The target is a domain of integrin beta-4: GSSGSSGSHDSRLTAGVPDTPTRLVFSALGPTSLRVSWQEPRCERPLQGYSVEYQLLNGGELHRLNIPNPAQTSVVVEDLLPNHSYVFRVRAQSQEGWGREREGVITIESQVSGPSSG

The starting binder is an antibody Fv: VH: EVQLVESGGGLVQPGGSLRLSCAASGFTFSYFPMHWVRQAPGKGLEWVAEFRPLSGKAYYADSVKGRFTISADTSKNTAYLQMNSLRAEDTAVYYCARILVEGPEYVIEDVFLYWGQGTLVTVSS VL: DIQMTQSPSSLSASVGDRVTITCRASQSIGNDLAWYQQKPGKAPKLLIYSASSLQSGVPSRFSGSRSGTDFTLTISSLQPEDFATYYCQQEYSSPLTFGQGTKVEIK

The predicted pose of the binder on its target:
Amino acid sequence: GSSGSSGSHDSRLTAGVPDTPTRLVFSALGPTSLRVSWQEPRCERPLQGYSVEYQLLNGGELHRLNIPNPAQTSVVVEDLLPNHSYVFRVRAQSQEGWGREREGVITIESQVSGPSSG
Amino acid sequence: EVQLVESGGGLVQPGGSLRLSCAASGFTFSYFPMHWVRQAPGKGLEWVAEFRPLSGKAYYADSVKGRFTISADTSKNTAYLQMNSLRAEDTAVYYCARILVEGPEYVIEDVFLYWGQGTLVTVSS
Amino acid sequence: DIQMTQSPSSLSASVGDRVTITCRASQSIGNDLAWYQQKPGKAPKLLIYSASSLQSGVPSRFSGSRSGTDFTLTISSLQPEDFATYYCQQEYSSPLTFGQGTKVEIK
Repeated sequence: GSSGSSGSHDSRLTAGVPDTPTRLVFSALGPTSLRVSWQEPRCERPLQGYSVEYQLLNGGELHRLNIPNPAQTSVVVEDLLPNHSYVFRVRAQSQEGWGREREGVITIESQVSGPSSG
Repeated sequence: EVQLVESGGGLVQPGGSLRLSCAASGFTFSYFPMHWVRQAPGKGLEWVAEFRPLSGKAYYADSVKGRFTISADTSKNTAYLQMNSLRAEDTAVYYCARILVEGPEYVIEDVFLYWGQGTLVTVSS
Repeated sequence: DIQMTQSPSSLSASVGDRVTITCRASQSIGNDLAWYQQKPGKAPKLLIYSASSLQSGVPSRFSGSRSGTDFTLTISSLQPEDFATYYCQQEYSSPLTFGQGTKVEIK
């Protein structure tokens, strides 16, 4: 939506940058493949797109997927290592800049299961 | 089992300081943001702060920004809320809370599944 | 900030009654709303998230629905253990905000 601004962080968050994407969802498509989905965040300005960043939790190459289509709220990520934890960060962009990211940690286990409880 | 245990509350004069602790167990501490939510006596709930252990980033409600600092020691599985320049309106039970991450698709959103028992902070002369 | 307005502020009902609590957002928030139950001296307990998704372990007599910016928590047949205060929370944008609460008292 394009209603009201939120001022929970610094002045950039209230100055037309998008809010944090809501509801980050990970759907395993296979042992090395993941669909990452999110919900369009609130922004006073038209959204221009998203950035999806990910890397191995214990360090490694940072990967960035640029999504210039603001109507696209999911992306398939390939070539992941099974049984390894990755941190993902999704954020939205407007003409005023990048908003605060939504972050999540996921492990794709063999047999496709989620993080253990705890 | 997931457990969150707050401590450090007490009586303090206006302008004083307190540090609250939230000891966490039963989950991988660094994988989850930690939140503080407070409740003034007889009143509703107010979100206060969020800390993300992996990135070290912190976020605050406008009512506490500049006075409160949230942090964590991942080696001790403990989050902290340093409260400075305390005011009467900061009187509340302070809860630490952890977000919901459940379901077949690992949904992550700002909804609090796990809460501690709360610790009371009273700011009065 | 998104204001969440609950009604009523309190109500009295008998065991077995259908109870309805409403929460209105000051702007569109989609389905990004949670409901909590809180008993005296206890931390809140999550009941519903994403407007209508029932949290694991919560009795099926609880349900949530949305019409525009109006959200409803329904208890289909009130039980003695349902005496509590209920809060809504928007999960749409920061800062996260809660309704003022609705106290449900058993007649």

Binder residues carry H: for the heavy chain or L: for the light chain, and target residues have no prefix. Numbering runs sequentially along each chain rather than by an antibody scheme. All structures and binding outcomes here are computed, not measured.

The site spans two strand segments, Leu24 to Ser27 and Arg102 to Ile106, and their surroundings. CDR-H3 covers the hydrophobic middle, where H:Tyr106 lies against Phe26 and Ile106, and H:Ile108 pairs its backbone with Leu24. To one side, H:Tyr31 rests on Leu57 and Val105. Much of the remainder is charged: H:Glu50 forms a salt bridge with Arg100, H:Lys57 with Glu101, H:Glu109 with Arg23 and H:Asp110 with Arg102. The light chain meets Thr22, Arg23, Gln39 and Arg42. Each round mutates the running best, initially the starting design, and is judged against it.

Round 1 combines H:Y59I and H:Y106D, for a large predicted loss. H:Tyr59 lay against His9 and Arg100, and H:Tyr106 against Phe26 and Ile106. The variant cannot be placed reliably, so its contacts are unknown. Aspartate is probably a poor partner for a hydrophobic patch, but either mutation could be responsible.

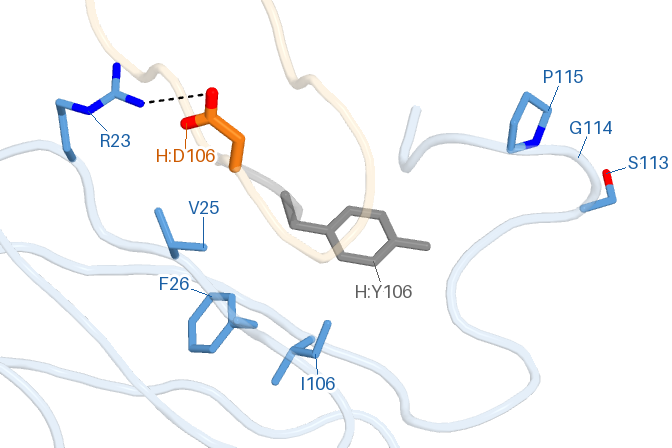
H:Y106D near Phe26 and Ile106, with the old side chain gray, the new one orange and target residues blue. In every panel, a dashed line is a polar contact in that particular model; the text counts only contacts that most of the models share.

Round 2 tries H:Y31D with L:S50A and is predicted to bind far worse. The mutations remove the ring that covered Leu57 and Val105, and the hydroxyl groups available for hydrogen bonds to Ser85 and Arg23. No dependable pose emerges, and the two effects cannot be separated here.

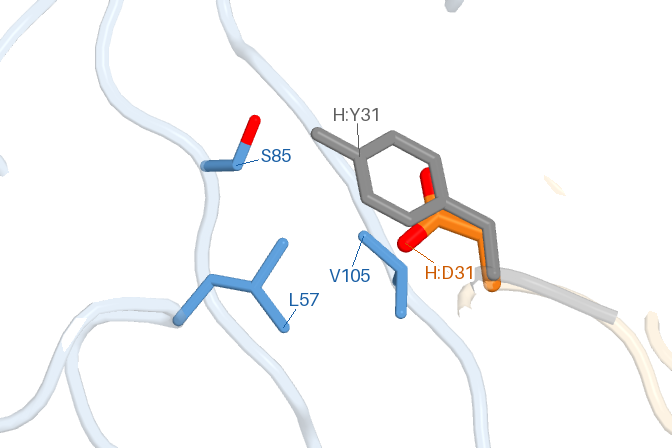
H:Y31D, laid onto the earlier design's pose, beside Leu57, Ser85 and Val105.

In round 3, H:G26T and H:T28Y are predicted to be severely damaging. Neither original CDR-H1 residue touches the target consistently, and the variant's placement is uncertain, so contacts offer no explanation. Glycine permits backbone angles that threonine disfavors, so the loop's shape may suffer.

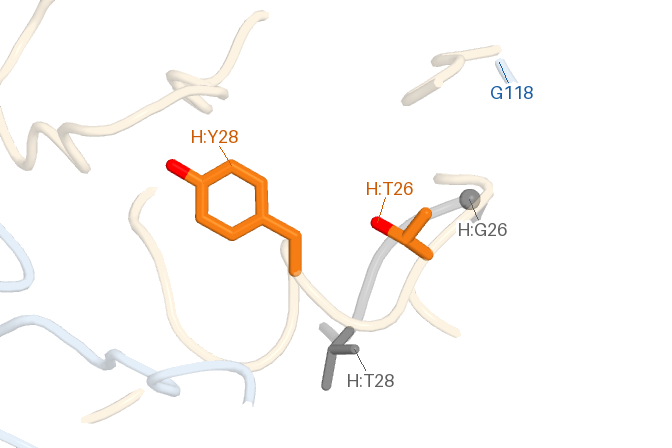
H:G26T and H:T28Y with the target's Gly118.

Round 4 makes H:F27L alone, a predicted loss. H:Phe27 has no lasting target contact, and the variant has no trustworthy pose. Phenylalanine here commonly supports CDR-H1 from within, so a smaller side chain might unsettle the loop that presents H:Tyr31.

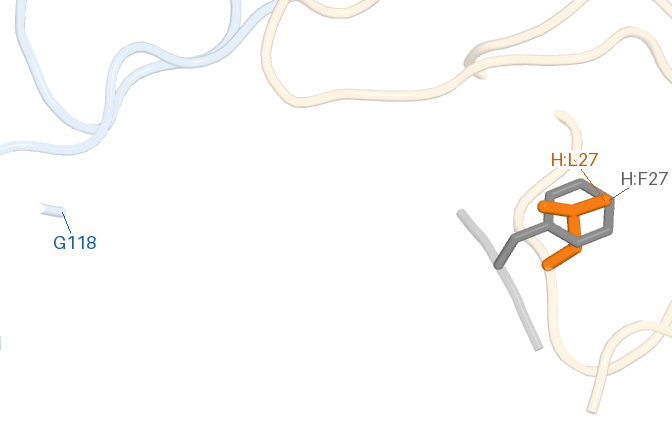
H:F27L with the target's Gly118.

Round 5 pairs H:Y106T with H:I108L and is predicted to bind worse. Both original residues touched Phe26, with H:Ile108 also reaching Leu24 and Gly104. The new contacts are unresolved. Threonine offers less surface than tyrosine, and leucine favors an extended backbone less than isoleucine does, so either could weaken this pairing.

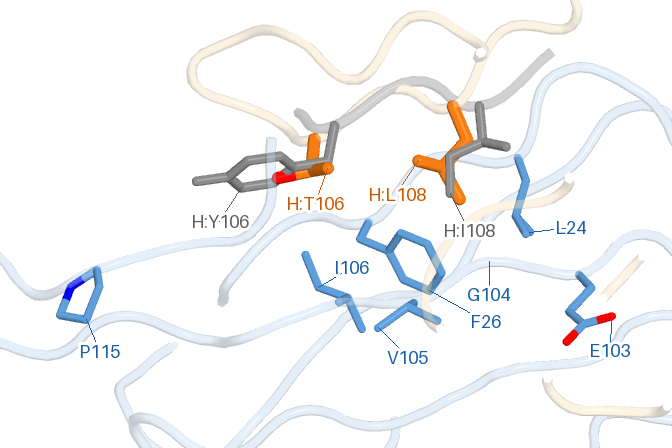
H:Y106T and H:I108L near Leu24, Phe26, Gly104 and Ile106.

Round 6 brings H:G26S and L:S50V, and a large predicted loss. Valine cannot reproduce the hydrogen bond from L:Ser50 to Arg23, and the CDR-H1 glycine is again replaced. Both positions remain suspects, since neither is changed alone and the variant cannot be positioned with confidence.

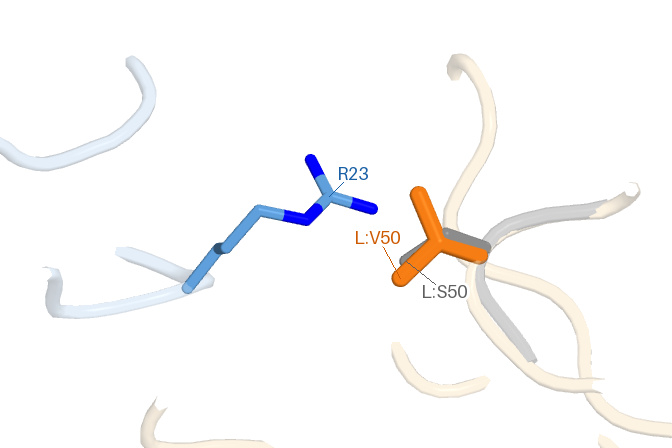
L:S50V, laid onto the earlier design's pose, beside Arg23.

Round 7 introduces H:E105D and H:E109L, which together are predicted to be advantageous. H:Glu105 leaned on Val25, whereas the shorter aspartate hydrogen-bonds to Ser27. H:Leu109 gives up the salt bridge to Arg23 but stays against it, plausibly using arginine's nonpolar stem. The binder also shifts, bringing L:Gln27 to Arg42 and L:Ser94 to Arg100, and separating H:Arg52 from the like-charged Arg100. Any of these changes may contribute. Both mutations enter the running best.

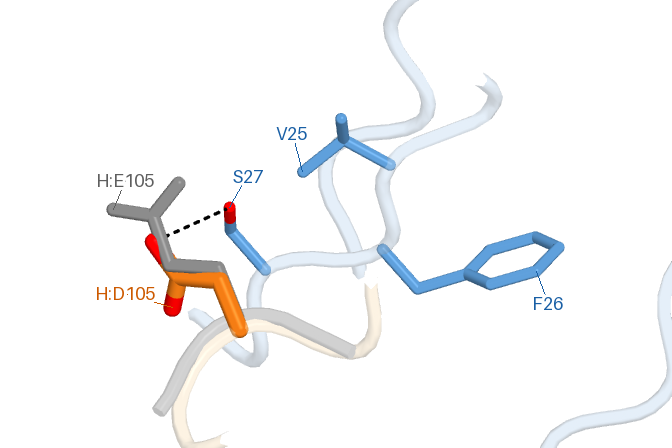
H:E105D beside Val25, Phe26 and Ser27.

With H:Y59E and H:V107W, round 8 is predicted to bind far worse. H:Tyr59 rested on Arg100 and H:Val107 on Val25, and no reliable arrangement is found for their replacements. Tryptophan may be too bulky beside the strand, or glutamate may be a poor substitute for a ring, even next to an arginine.

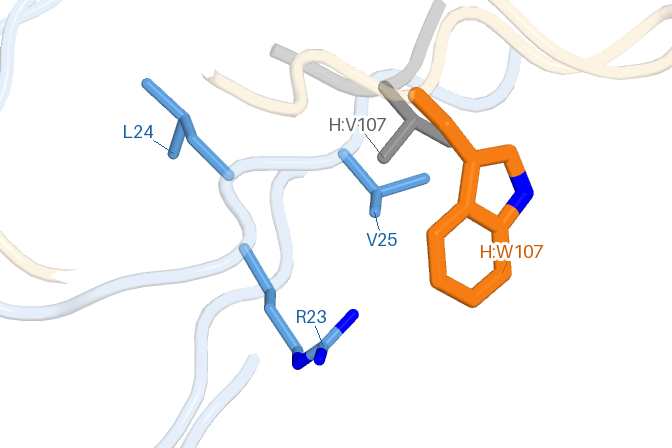
H:V107W near Arg23, Leu24 and Val25.

Round 9 tests H:Y31D by itself, and the predicted loss is large. Tyrosine covered Leu57, Ser85 and Val105 and hydrogen-bonded to Ser85, while aspartate reaches only Val105. The pose moves, light-chain packing against Arg42 disappears, and H:Lys57 approaches the like-charged Arg89. A new salt bridge from H:Arg52 to Glu103 does not compensate. This patch appears to need a broad, uncharged side chain, which could also account for round 2.

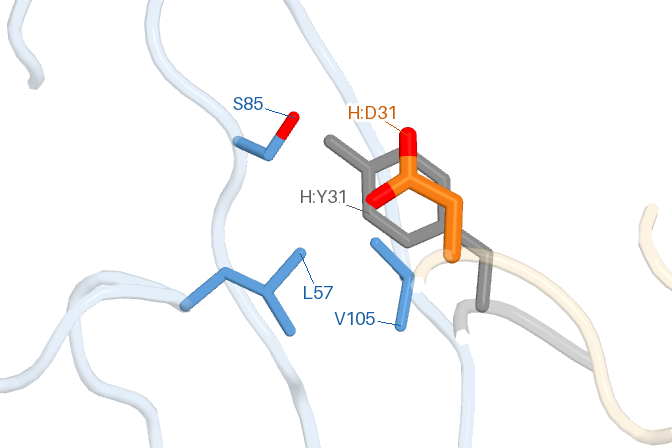
H:Y31D beside Leu57, Ser85 and Val105.

In round 10, L:Y92M is predicted to be tolerated, with binding about unchanged. Tyrosine touched Asp19, Thr22 and Arg42 and hydrogen-bonded to the Arg42 backbone. Methionine keeps only the packing against Arg42, suggesting that the other contacts add little. Elsewhere, two polar links and one repulsion disappear. The mutation is not carried forward.

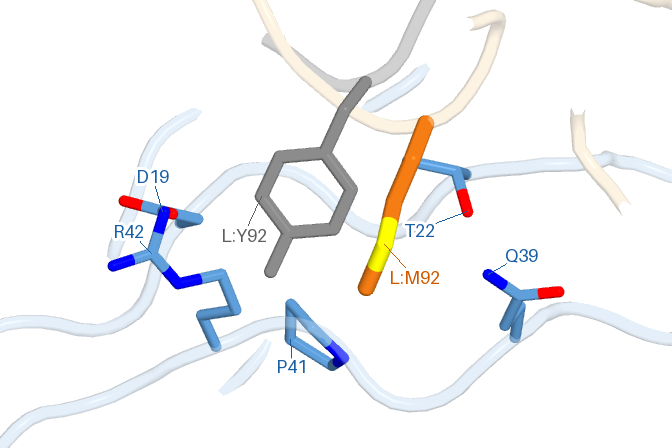
L:Y92M among Asp19, Thr22 and Arg42.

Round 11 combines H:Y106G and H:V107E, which are predicted to be severely damaging. H:Tyr106 paired its backbone with Phe26 and covered Phe26 and Ile106, while H:Val107 touched Val25. The variant's pose is uncertain, but glycine removes the ring and may loosen the backbone, and glutamate brings charge to a nonpolar contact.

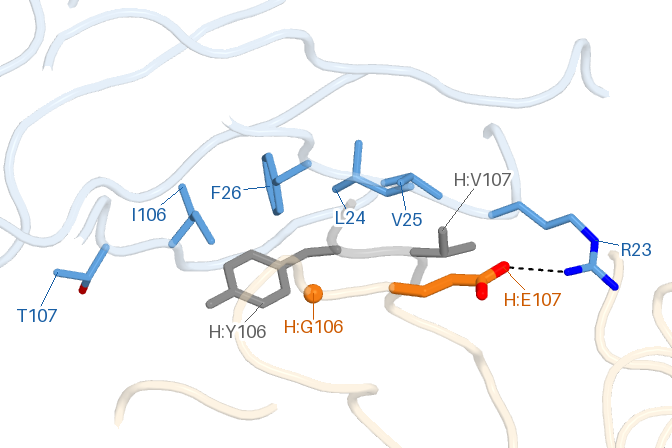
H:Y106G and H:V107E near Val25, Phe26 and Ile106.

Round 12 makes the single mutation H:R52G, a predicted gain. The arginine had formed a salt bridge with Glu101, whereas glycine makes no consistent contact. The pose shifts and sheds contacts with Ser85, Gly104 and Thr22, so the contacts do not explain the gain. Removing a long, positive side chain near an arginine-rich surface may let the binder settle more comfortably. H:Gly52 joins the running best.

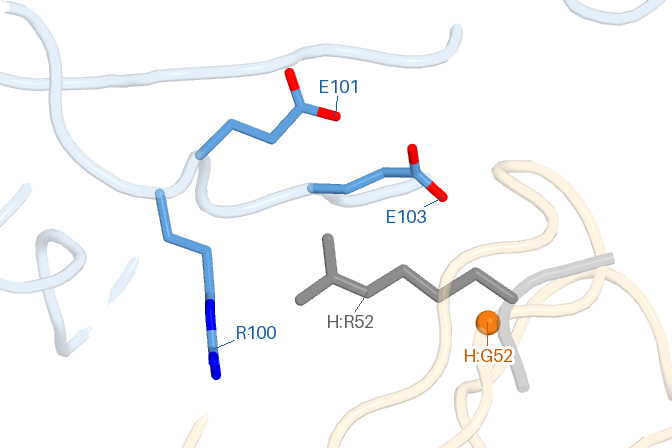
H:R52G near Arg100, Glu101 and Glu103.

Round 13, with H:E50D and H:L54K, is predicted to bind worse. H:Glu50 only grazed Arg100 in the running best, and aspartate forms a salt bridge with it. Lysine keeps leucine's contact with Leu57, bonds to that residue's backbone and reaches Val87. However, the binder moves and H:Asp105 loses its packing against Ser27. Placing a charge beside hydrophobic residues may cost more than the added bonds return.

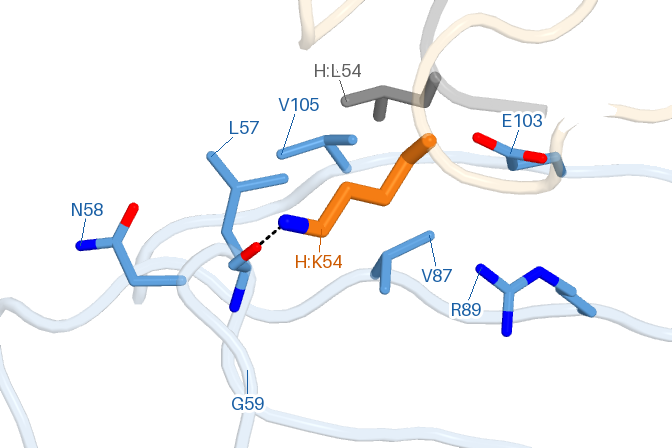
H:L54K near Leu57, Val87, Arg89 and Glu103.

Round 14 pairs H:V107T with L:D32N and is predicted to bind better. Threonine, similar in shape to valine, stays against Val25. Asparagine keeps the hydrogen bond to Gln39 but loses aspartate's packing and salt bridge with Arg23. No new contact explains the gain, though a neutral amide may be easier to withdraw from water than a carboxylate. Both mutations are kept.

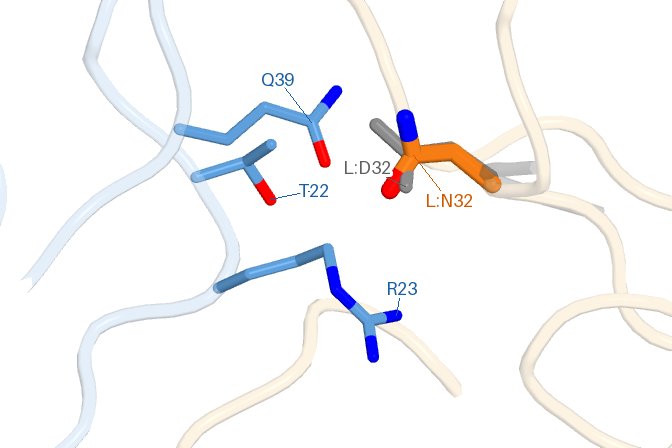
L:D32N beside Thr22, Arg23 and Gln39.

In round 15, H:L54N and H:D105Y give a predicted loss. Leucine touched Leu57, Val87 and Glu103, while asparagine retains only Glu103, adding a hydrogen bond to it. H:Tyr105 gains a backbone bond with Phe26 but lacks aspartate's hydrogen bond to Ser27. The lost hydrophobic cover, the lost Ser27 bond or both may be responsible.

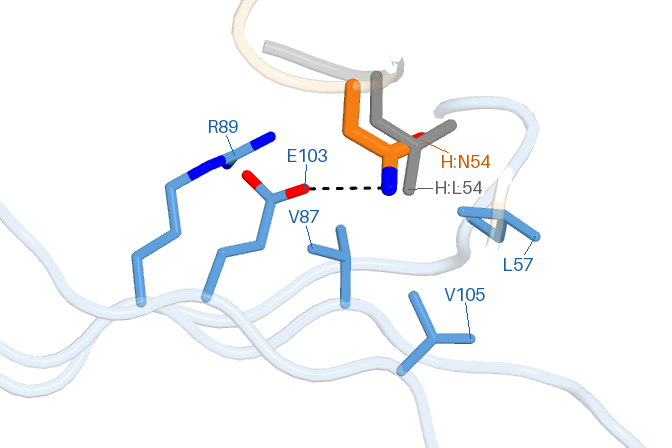
H:L54N near Leu57, Val87 and Glu103.

Round 16 tries H:S55I with L:N32I and is predicted to bind far worse. H:Ser55 only brushed Glu101 and Glu103, and isoleucine now presses against Glu103. L:Ile32 sits against Arg23 and Gln39 without asparagine's hydrogen bond. As the pose shifts, H:Asp105 trades its Ser27 bond for a backbone bond with Phe26. Both isoleucines probably shield polar groups from water without offering them a partner.

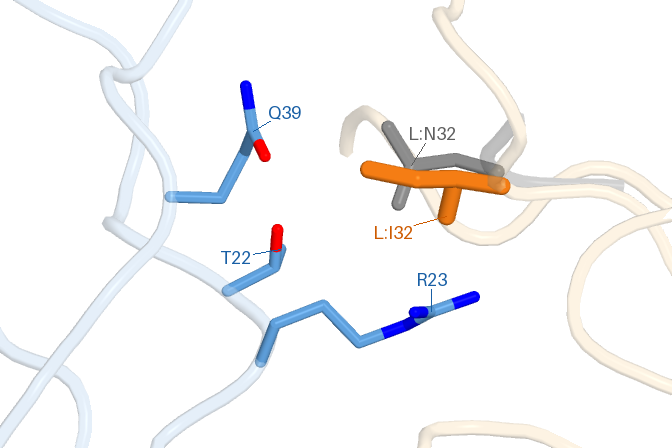
L:N32I beside Thr22, Arg23 and Gln39.

Round 17 makes H:E102A and L:E91D, a pair predicted to be advantageous. Neither H:Glu102 nor its replacement touches the target steadily. L:Asp91 keeps the backbone hydrogen bond to Thr22 but loses glutamate's side-chain bond to Thr22 and its salt bridge with Arg23. These contacts do not account for the gain, which may come from the accompanying shift in pose. Both mutations are carried forward.

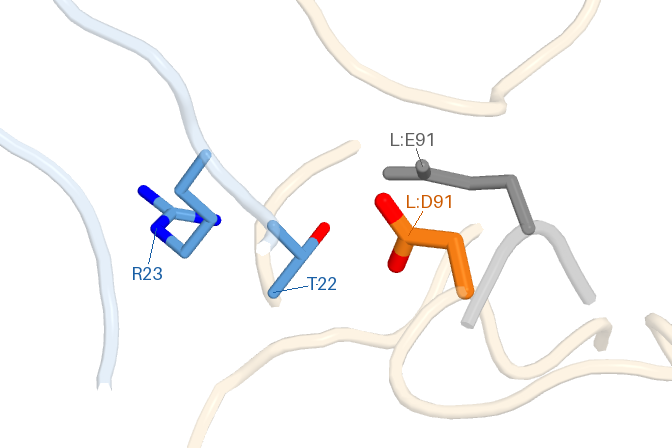
L:E91D beside Thr22 and Arg23.

The round 17 design is the best overall: VH: EVQLVESGGGLVQPGGSLRLSCAASGFTFSYFPMHWVRQAPGKGLEWVAEFGPLSGKAYYADSVKGRFTISADTSKNTAYLQMNSLRAEDTAVYYCARILVAGPDYTILDVFLYWGQGTLVTVSS VL: DIQMTQSPSSLSASVGDRVTITCRASQSIGNNLAWYQQKPGKAPKLLIYSASSLQSGVPSRFSGSRSGTDFTLTISSLQPEDFATYYCQQDYSSPLTFGQGTKVEIK

It carries H:R52G, H:E102A, H:E105D, H:V107T, H:E109L, L:D32N and L:E91D. Its interface is modelled with confidence, and it is predicted to bind far better than the starting design.

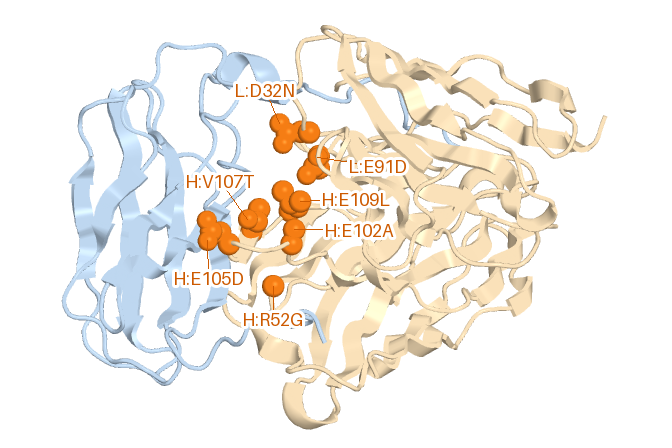
The final complex, with the target pale blue, the binder pale orange and side chains that differ from the start as orange spheres.

For this target, the predictions favor a CDR-H3 that pairs its backbone with Leu24 and Phe26, using an aromatic H:Tyr106 against Phe26 and Ile106 and a branched H:Ile108 against Leu24. Between them, a compact threonine or valine suits Val25, while the flanking H:Asp105 and H:Leu109 meet Ser27 and Arg23. Most of this evidence comes from paired mutations. The clearest single preference is for H:Tyr31 over aspartate at Leu57 and Val105, with a nonpolar H:Leu54 alongside and H:Phe27 retained in CDR-H1.

Around that core, the favored design keeps salt bridges from H:Glu50, H:Lys57 and H:Asp110 to Arg100, Glu101 and Arg102, and the H:Tyr59 ring against Arg100. Neutral polar L:Asn32 and L:Ser50 serve Gln39 and Arg23, and either L:Tyr92 or a methionine can cover Arg42. Glycine is preferred to arginine at H:52. The predictions argue against charges on the hydrophobic patches, nonpolar replacements for polar partners, and changes from H:Gly26 to H:Thr28. They also discourage preserving salt bridges for their own sake, since every predicted gain here gives one up.